The target is an LprI-like N-terminal domain-containing protein of the lysozyme inhibitor type, from Atopomonas.

Target sequence: MRYLFPVLSLVVSTSVHAGALNDCYDRVDTRPAVSQCLSQRLDTAQQEHTALASAALNEARSLDGVTDGRHRAVQRFQQAESAFNQYRQDFCSYTQALLASGNGAEQAALACLIDLTEAHTQRLRNR

Starting nanobody, numbered sequentially along the chain: DVQLQASGGGSVQAGGSLRLSCVASQNISSFDVVGWYRQVPGSQRERVALIVLYSPDYAGSVEGRFTISRDNAKNSIYLQMNNLKPEDSAVYYCRARNLDSYWGQGTQVTVSS

Co-folded model of the target and the binder:
Amino acid sequence: MRYLFPVLSLVVSTSVHAGALNDCYDRVDTRPAVSQCLSQRLDTAQQEHTALASAALNEARSLDGVTDGRHRAVQRFQQAESAFNQYRQDFCSYTQALLASGNGAEQAALACLIDLTEAHTQRLRNR
Amino acid sequence: DVQLQASGGGSVQAGGSLRLSCVASQNISSFDVVGWYRQVPGSQRERVALIVLYSPDYAGSVEGRFTISRDNAKNSIYLQMNNLKPEDSAVYYCRARNLDSYWGQGTQVTVSS
């Protein structure tokens, strides 16, 4: 999507989707510190995903219990999680390849993993 | 479930070398981030060296001295540690992660001055 605010684009369009990379660069001022910030945020994103995925799985088990498994909610959830994991790996590998051997490829990859995981967790939260 | 078995620790004099190994019970190509952390008593585990998808990432204190690698055919992650210093003494843990996270048991590295 393009933003149509030339002056506000300098400020607003670049910060409309502040991801993990931007957030870490705003908080610290060295490359090693940004890598540490990203690593910690990936840990947090994973912990939140684990909690929401566990809740979603328990809900699916309860539904399969009352429906005698007719809709296979557990299986469909597990397949969705597996597909997301594969998509995340492939898309973030593609993102990393776009930087080739440029500086910050590993940071961009970490940020990609974080951003996709956080968005997925939010989708699980809003199910 | 995934199990990680770390090995290769030991005692060396400063300037020496060690190679750590971590063998996974399943295919390590399924993990997004693999690597090594270390911990001294009373401190949190700190990042040492990771492979993020296919690019290595090193803590500043070990860059140029340590080399991380993996061998997908052997389901193994390695840490070659050269020019070891007393401050490298710690318990080293391997980790493999995708949407889940798995840790190996620690292997002690002791560097005497």
């Amino acid at each position: 999507m393009r933003y149509l605010f030339p002056v506000l684009s300098l400020v607003v369009s670049t910060s409309v989707h502040a991801g993990a990379l931007n957030d870490c660069y705003d908080r610290v001022d060295t490359r090693p510190a940004v890598s540490q910030c990203l690593s910690q945020r990936l840990d947090t994103a994973q912990q939140e995903h684990t909690a929401l995925a566990s809740a979603a799985l328990n809900e699916a088990r309860s539904l399969d219990g009352v429906t005698d498994g007719r809709h296979r909610a557990v299986q469909r959830f597990q397949q969705a999680e597996s597909a997301f994991n594969q998509y995340r790996q492939d898309f973030c590998s593609y993102t990393q390849a776009l930087l080739a051997s440029g500086n910050g490829a590993e940071q961009a990859a970490l940020a990609c993993l974080i951003d996709l995981t956080e968005a997925h967790t939010q989708r699980l939260r809003n199910r | 479930d995934v199990q990680l078995q770390a090995s290769g620790g030991g005692s060396v004099q400063a300037g020496g070398s060690l190679r750590l190994s971590c063998v996974a019970s399943q295919n390590i190509s399924s993990f997004d981030v693999v690597g090594w952390y270390r911990q001294v008593p009373g401190s949190q585990r700190e990042r040492v060296a990771l492979i993020v998808l296919y690019s290595p990432d090193y803590a500043g204190s070990v860059e140029g001295r340590f080399t991380i690698s993996r061998d997908n055919a052997k389901n193994s992650i390695y840490l070659q540690m050269n020019n070891l210093k007393p401050e490298d003494s710690a318990v080293y843990y391997c980790r493999a992660r995708n949407l889940d996270s798995y840790w190996g048991q620690g292997t002690q590295v002791t560097v005497s001055s």

Nothing here comes from measurement; every structure and outcome is a computed prediction.

Trial 1 is V52L, in the binder's CDR2. With it included, the binder is predicted to track the parent, here the starting design, closely. Leucine keeps valine's backbone hydrogen bond to target Q96 and its packing against A109 and L110, and also touches E106. Small gains elsewhere come with lost hydrogen bonds from binder Y54 and S55 to target Q96, so the changes may cancel. V52 stays.

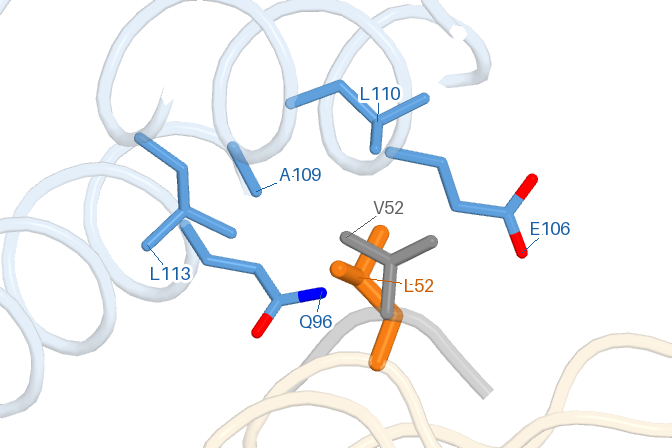
V52L beside target Q96, E106, A109, L110 and L113, with the old side chain gray, the new one orange and target residues blue. Dashes in these pictures mark polar contacts in a single prediction; the text follows the consensus of the predictions, so the two can differ.

Trial 2 is S29A, in CDR1. Predicted binding to the target is steady. Both residues hydrogen-bond to target Q89 through the backbone, which suggests that the serine hydroxyl contributes little. The parent is unchanged.

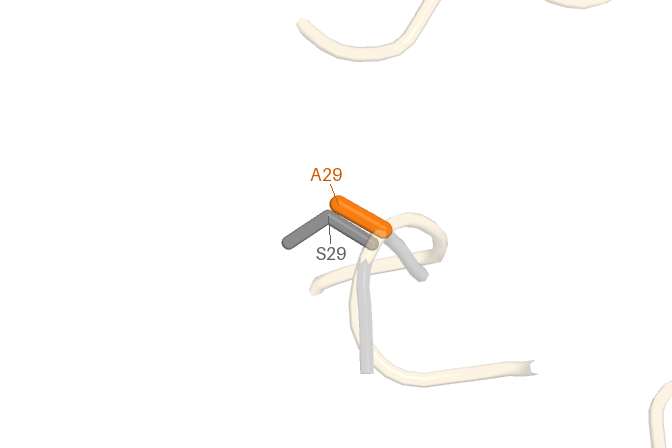
S29A, with no target residue near enough to draw.

Trial 3 combines L53Y in CDR2 with L99Y in CDR3. Relative to the parent, the pair is predicted to strongly disfavor complex formation. Binder L53 rests against target C92, while L99 sits among target H49, F84, N85 and R88. The variant cannot be placed reliably on the target. A tyrosine may be too bulky or polar for one of these sites, but the trial cannot say which. Both leucines stay.

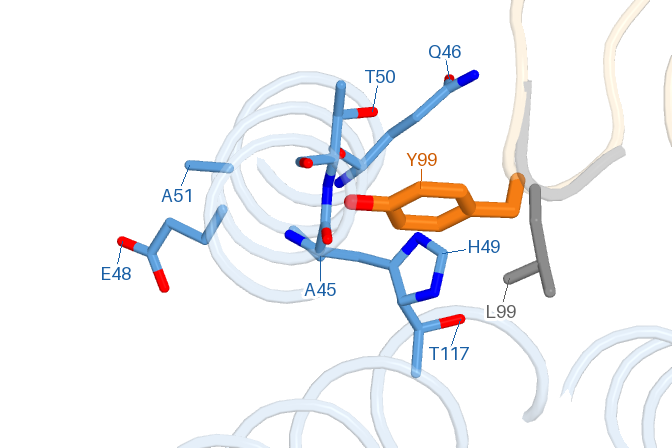
L99Y laid onto the parent's pose, near target Q46, H49 and T117.

Trial 4 is F31Q, in CDR1. Its computed effect on binding is strongly negative. Phenylalanine only grazes target Q89, yet with glutamine no dependable complex emerges. So light a contact does not explain the loss; the ring may instead support the binder's own loop structure. F31 is retained.

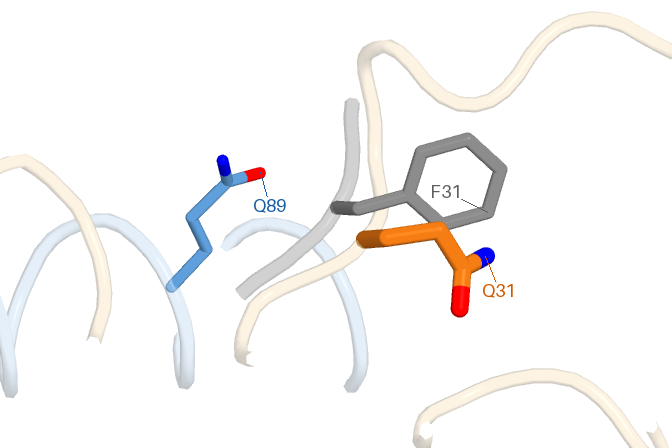
F31Q beside target Q89.

Trial 5 is S30R, also in CDR1. With this substitution, the binder is expected to outbind the parent by a wide margin. Serine brushes target N85 and Q89, and arginine brushes only Q89. Elsewhere, binder S55 gains contact with target A105, and binder R97 loses a hydrogen bond to target Q46. These shifts do not account for the gain, and no new salt bridge appears. The S30R variant becomes the parent.

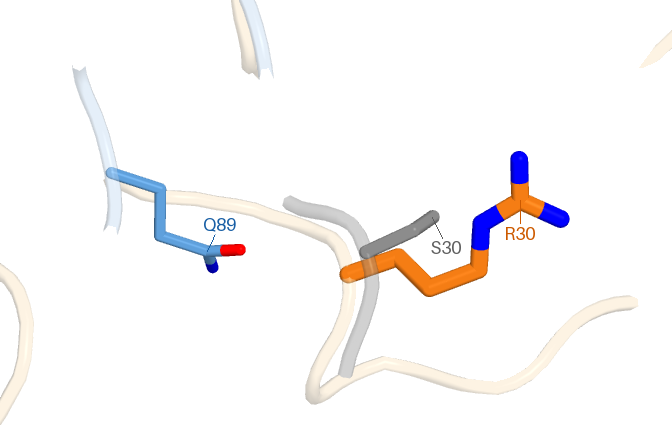
S30R beside target Q89.

Trial 6 is V52G. Modelled binding is much lower. In the parent, valine lies against target E106, A109 and L110, and without that side chain the model finds no convincing arrangement. Since leucine is tolerated, the patch appears to need a nonpolar group to cover it, though glycine may also loosen the loop. V52 stays.

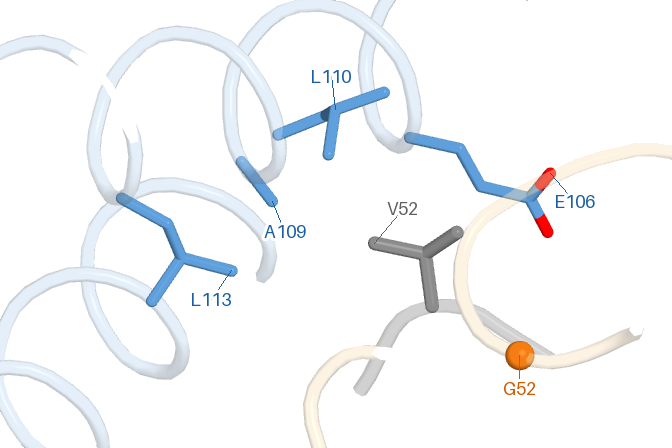
V52G beside target E106, A109, L110 and L113.

Trial 7 is L50I, in CDR2. In the prediction, it strongly disfavors complex formation relative to the parent. Leucine has a marginal contact with target S39, and isoleucine has no consistent contact. Binder R47, in the framework, trades its hydrogen bond with target Q36 for one with S39. Binder L99 loses its backbone bond to target N85, while R97 regains target Q46. Branching closer to the backbone may disturb the neighboring binder residues. L50 is kept.

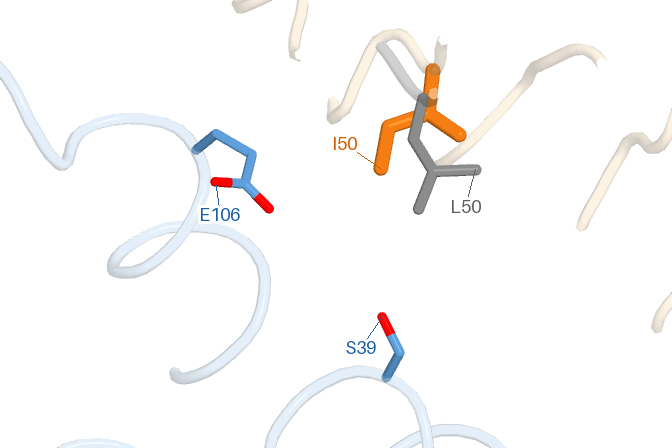
L50I beside target S39 and E106.

Trial 8 is L99G. The predicted effect on binding is strongly negative. Leucine nestles among target H49, F84, N85 and R88, with backbone hydrogen bonds to Q46 and N85. The glycine variant has no trustworthy pose. Leucine probably anchors CDR3 by burying its nonpolar side chain in this pocket, which glycine would leave empty. The parent stands.

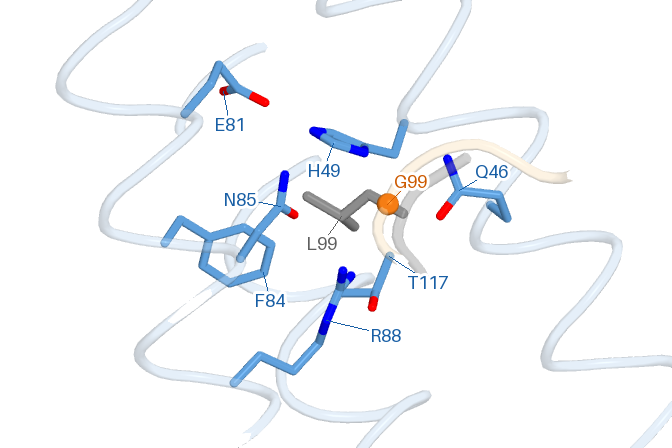
L99G among target Q46, H49, E81, F84, N85, R88 and T117.

Trial 9 pairs R95K with L99N, both in CDR3. With these included, the binder is predicted to fall far short of the parent. Lysine preserves arginine's salt bridge to target D43. Asparagine still touches target H49 and hydrogen-bonds to R88 and the E81 backbone, but gives up leucine's packing against F84, N85 and R88 and its backbone bonds to Q46 and N85. Polar bonds may be a poor exchange for filling the pocket, although a cost from R95K cannot be excluded. Neither is kept.

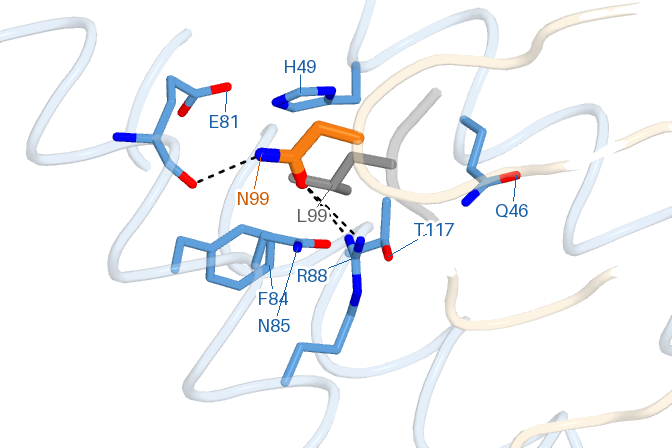
L99N among target Q46, H49, E81, F84, N85, R88 and T117.

Trial 10 is V52N. Computed binding is far lower. Valine's contacts with target E106, A109 and L110 give way to an unresolved interface. Asparagine is close to leucine in size but polar, so the variants at this position together suggest that size alone is not enough and the side chain should be hydrophobic. V52 remains.

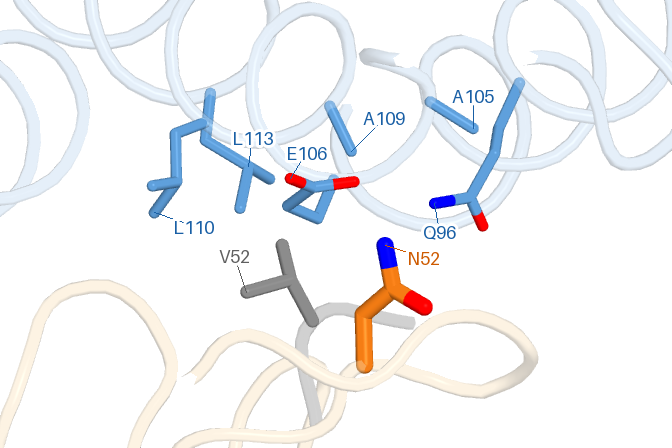
V52N laid onto the parent's pose, near target Q96, E106, A109 and L110.

Trial 11 is N98W, in CDR3. Relative to the parent, it seems to strongly disfavor the modelled complex. Asparagine lies against target N85, and its backbone hydrogen-bonds to Q46 and R88. With tryptophan, the binder's placement becomes uncertain. The large ring may not fit where the loop runs this close to the target. N98 stays.

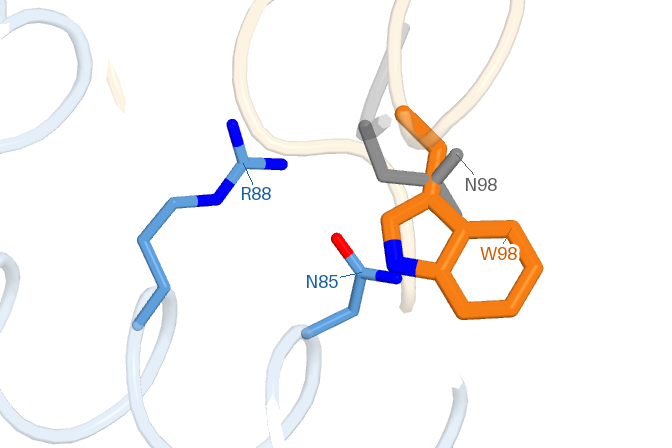
N98W beside target N85 and R88.

Trial 12 is L50G. Its expected effect on binding is strongly negative. The faint contact with target S39 disappears, as do the contacts of binder R47 with target Q36 and binder S55 with target A105, although R97 regains its bond to target Q46. Glycine and isoleucine both cost the R47 bond to Q36, suggesting that leucine's particular shape helps organize this face of the binder. L50 is retained.

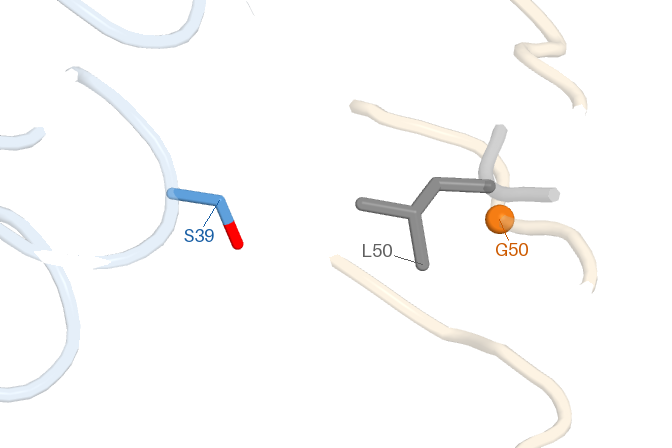
L50G beside target S39.

Trial 13 is P56S, in CDR2. With it, the binder is predicted to underperform the parent. Proline just reaches target E106, whereas serine makes no lasting contact. Binder R47, Y54 and N98 also lose interactions with target Q36, Q96 and N85, respectively. Proline's rigid backbone may hold the loop in a useful shape. P56 stays.

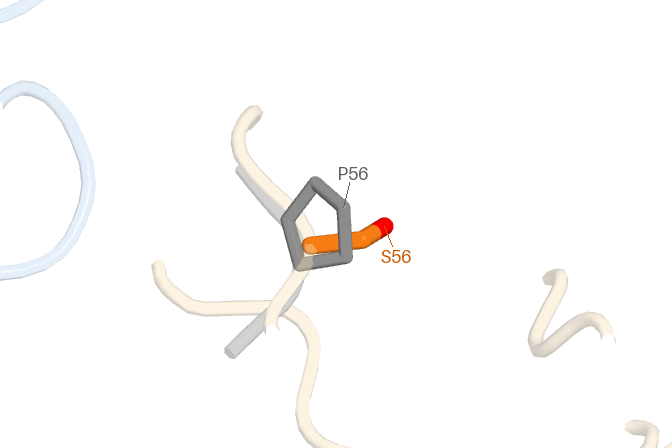
P56S, with no target residue near enough to draw.

Trial 14 combines D57H in CDR2 with R97N in CDR3. Predicted binding is much lower. Histidine removes aspartate's like-charge pairing with target E106 but also its hydrogen bond to S35. Asparagine touches target Q46 and forfeits arginine's packing against L42 and salt bridge with D43. Binder R47 switches from target Q36 to a salt bridge with E106, and CDR1 loses hydrogen bonds to target Q89. The loss cannot be assigned to either substitution, and both are dropped.

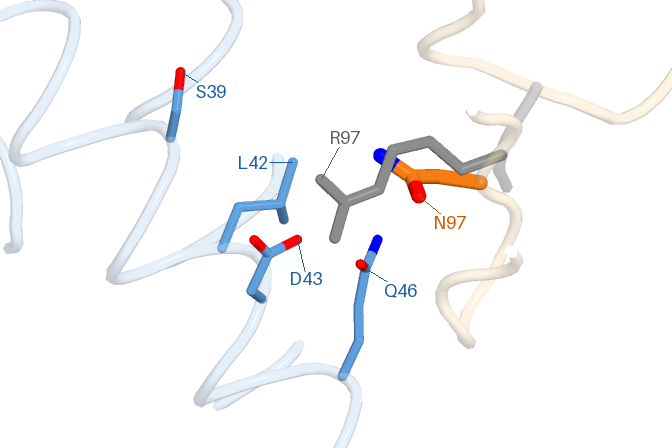
R97N beside target S39, L42, D43 and Q46.

Trial 15 is N98Q. Compared with the parent, it is predicted to strongly disfavor complex formation. Glutamine keeps the contact with target N85 and the backbone bond to R88, but loses the one to Q46. Neighboring binder L99 also loses its backbone bond to target N85. Taken with the tryptophan result, this suggests that even one extra methylene unsettles a closely fitted stretch of CDR3. N98 remains.

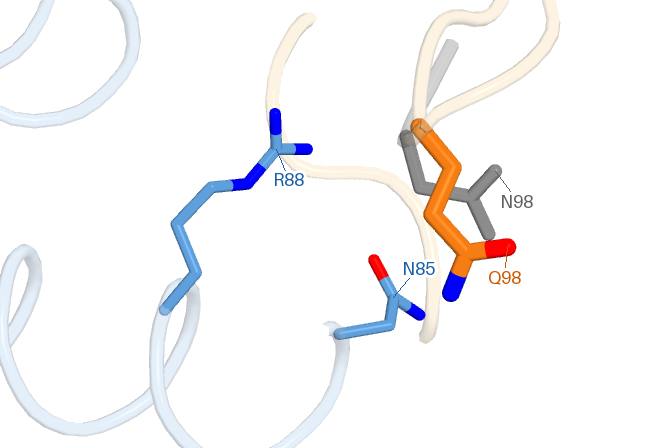
N98Q beside target N85 and R88.

Trial 16 pairs L53F in CDR2 with D100N in CDR3. The computed effect on binding is positive. Leucine touches target C92 and A109, and phenylalanine extends that contact to Q89, S93, Q96 and L113. Binder position 100 only skims target Q46, before and after. Binder S55 and L99 lose packing against target A105 and R88, respectively. The ring's broader coverage is a plausible source of the gain, but removing the charge at 100 may also contribute. Both substitutions enter the parent.

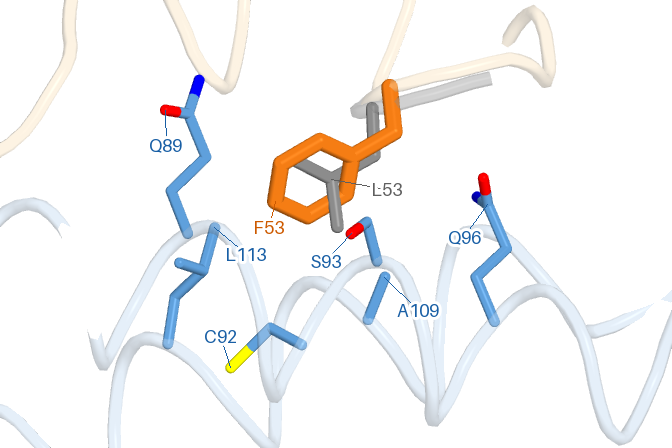
L53F among target Q89, C92, S93, Q96, A109 and L113.

Trial 17 is R97F. With this change, the binder is expected to outbind the parent. Arginine lies against target L42 and forms a salt bridge with D43; phenylalanine gives up the bridge and rests against both L42 and Q46. Covering this partly nonpolar surface appears to be worth more than the ion pair, perhaps because binder R95 already engages target D43. R97F is carried forward.

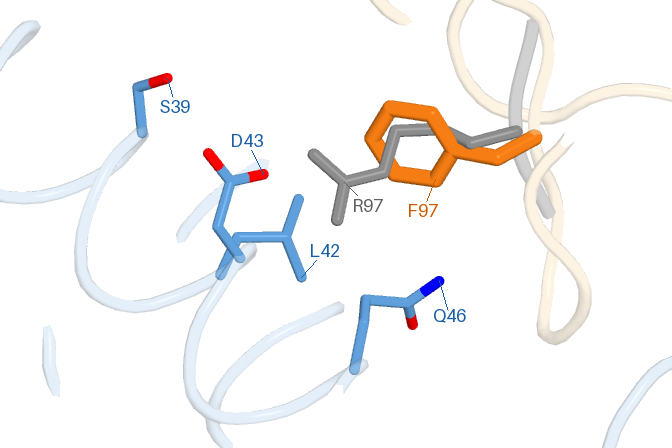
R97F beside target S39, L42, D43 and Q46.

Trial 18 is Y54F, in CDR2. Modelled binding holds steady. The backbone hydrogen bond to target Q96 persists, and the ring settles against S93, Q96 and A97, while binder S55 loses its hydrogen bond to Q96. The tyrosine hydroxyl seems dispensable, but removing it brings no clear gain. Y54 stays.

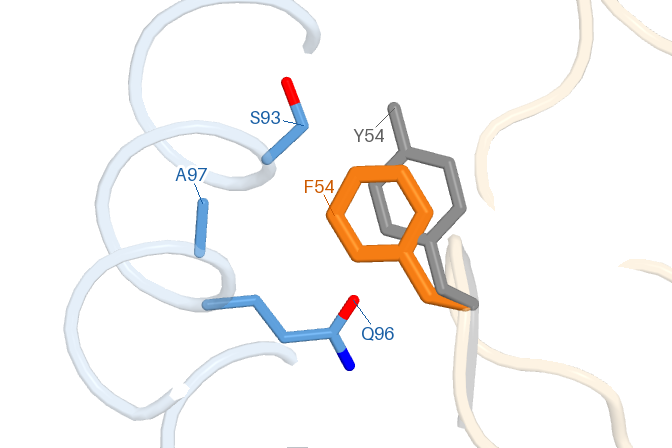
Y54F beside target S93, Q96 and A97.

The best design overall is the trial 17 variant, which carries S30R, L53F, R97F and D100N and is predicted to bind far better than the starting nanobody.

Final sequence: DVQLQASGGGSVQAGGSLRLSCVASQNISRFDVVGWYRQVPGSQRERVALIVFYSPDYAGSVEGRFTISRDNAKNSIYLQMNNLKPEDSAVYYCRAFNLNSYWGQGTQVTVSS

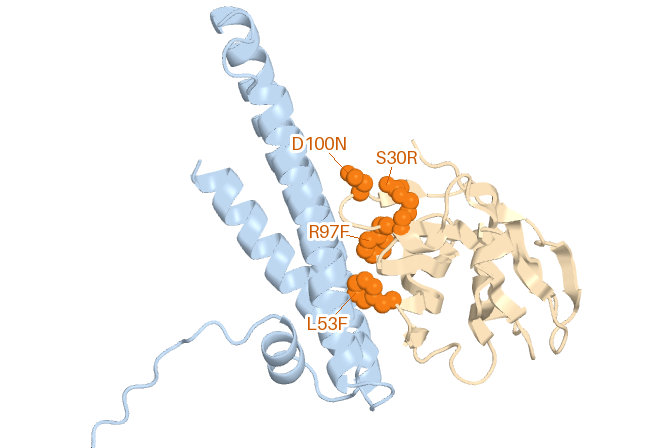
The whole final complex, with the target pale blue, the binder pale orange and side chains that differ from the start as orange spheres.

The predictions favor a binder that covers this target's helical surface with well-fitted hydrophobic side chains. Binder position 99 does best with leucine in the pocket formed by target H49, F84 and N85. Position 52 needs an aliphatic residue, valine or leucine, against target A109 and L110. Phenylalanine is favored at 97, over target L42 and Q46, and at 53, around target C92 and L113, although the latter is only tested together with D100N.

Polar contacts surround these patches in the final model. Binder D32 pairs with target R88 and binder R95 with target D43, while backbone hydrogen bonds join CDR2 to target Q96 and CDR3 to target Q46, N85 and R88. Arginine is strongly favored at binder position 30, for reasons the contacts leave open. Position 29 accepts serine or alanine, and 54 accepts tyrosine or phenylalanine.

The predictions argue against glycine or asparagine at binder position 52, emptying the pocket at 99, and enlarging N98. They also favor keeping binder F31, L50 and P56, which hardly contact the target but may hold the binding surface in shape.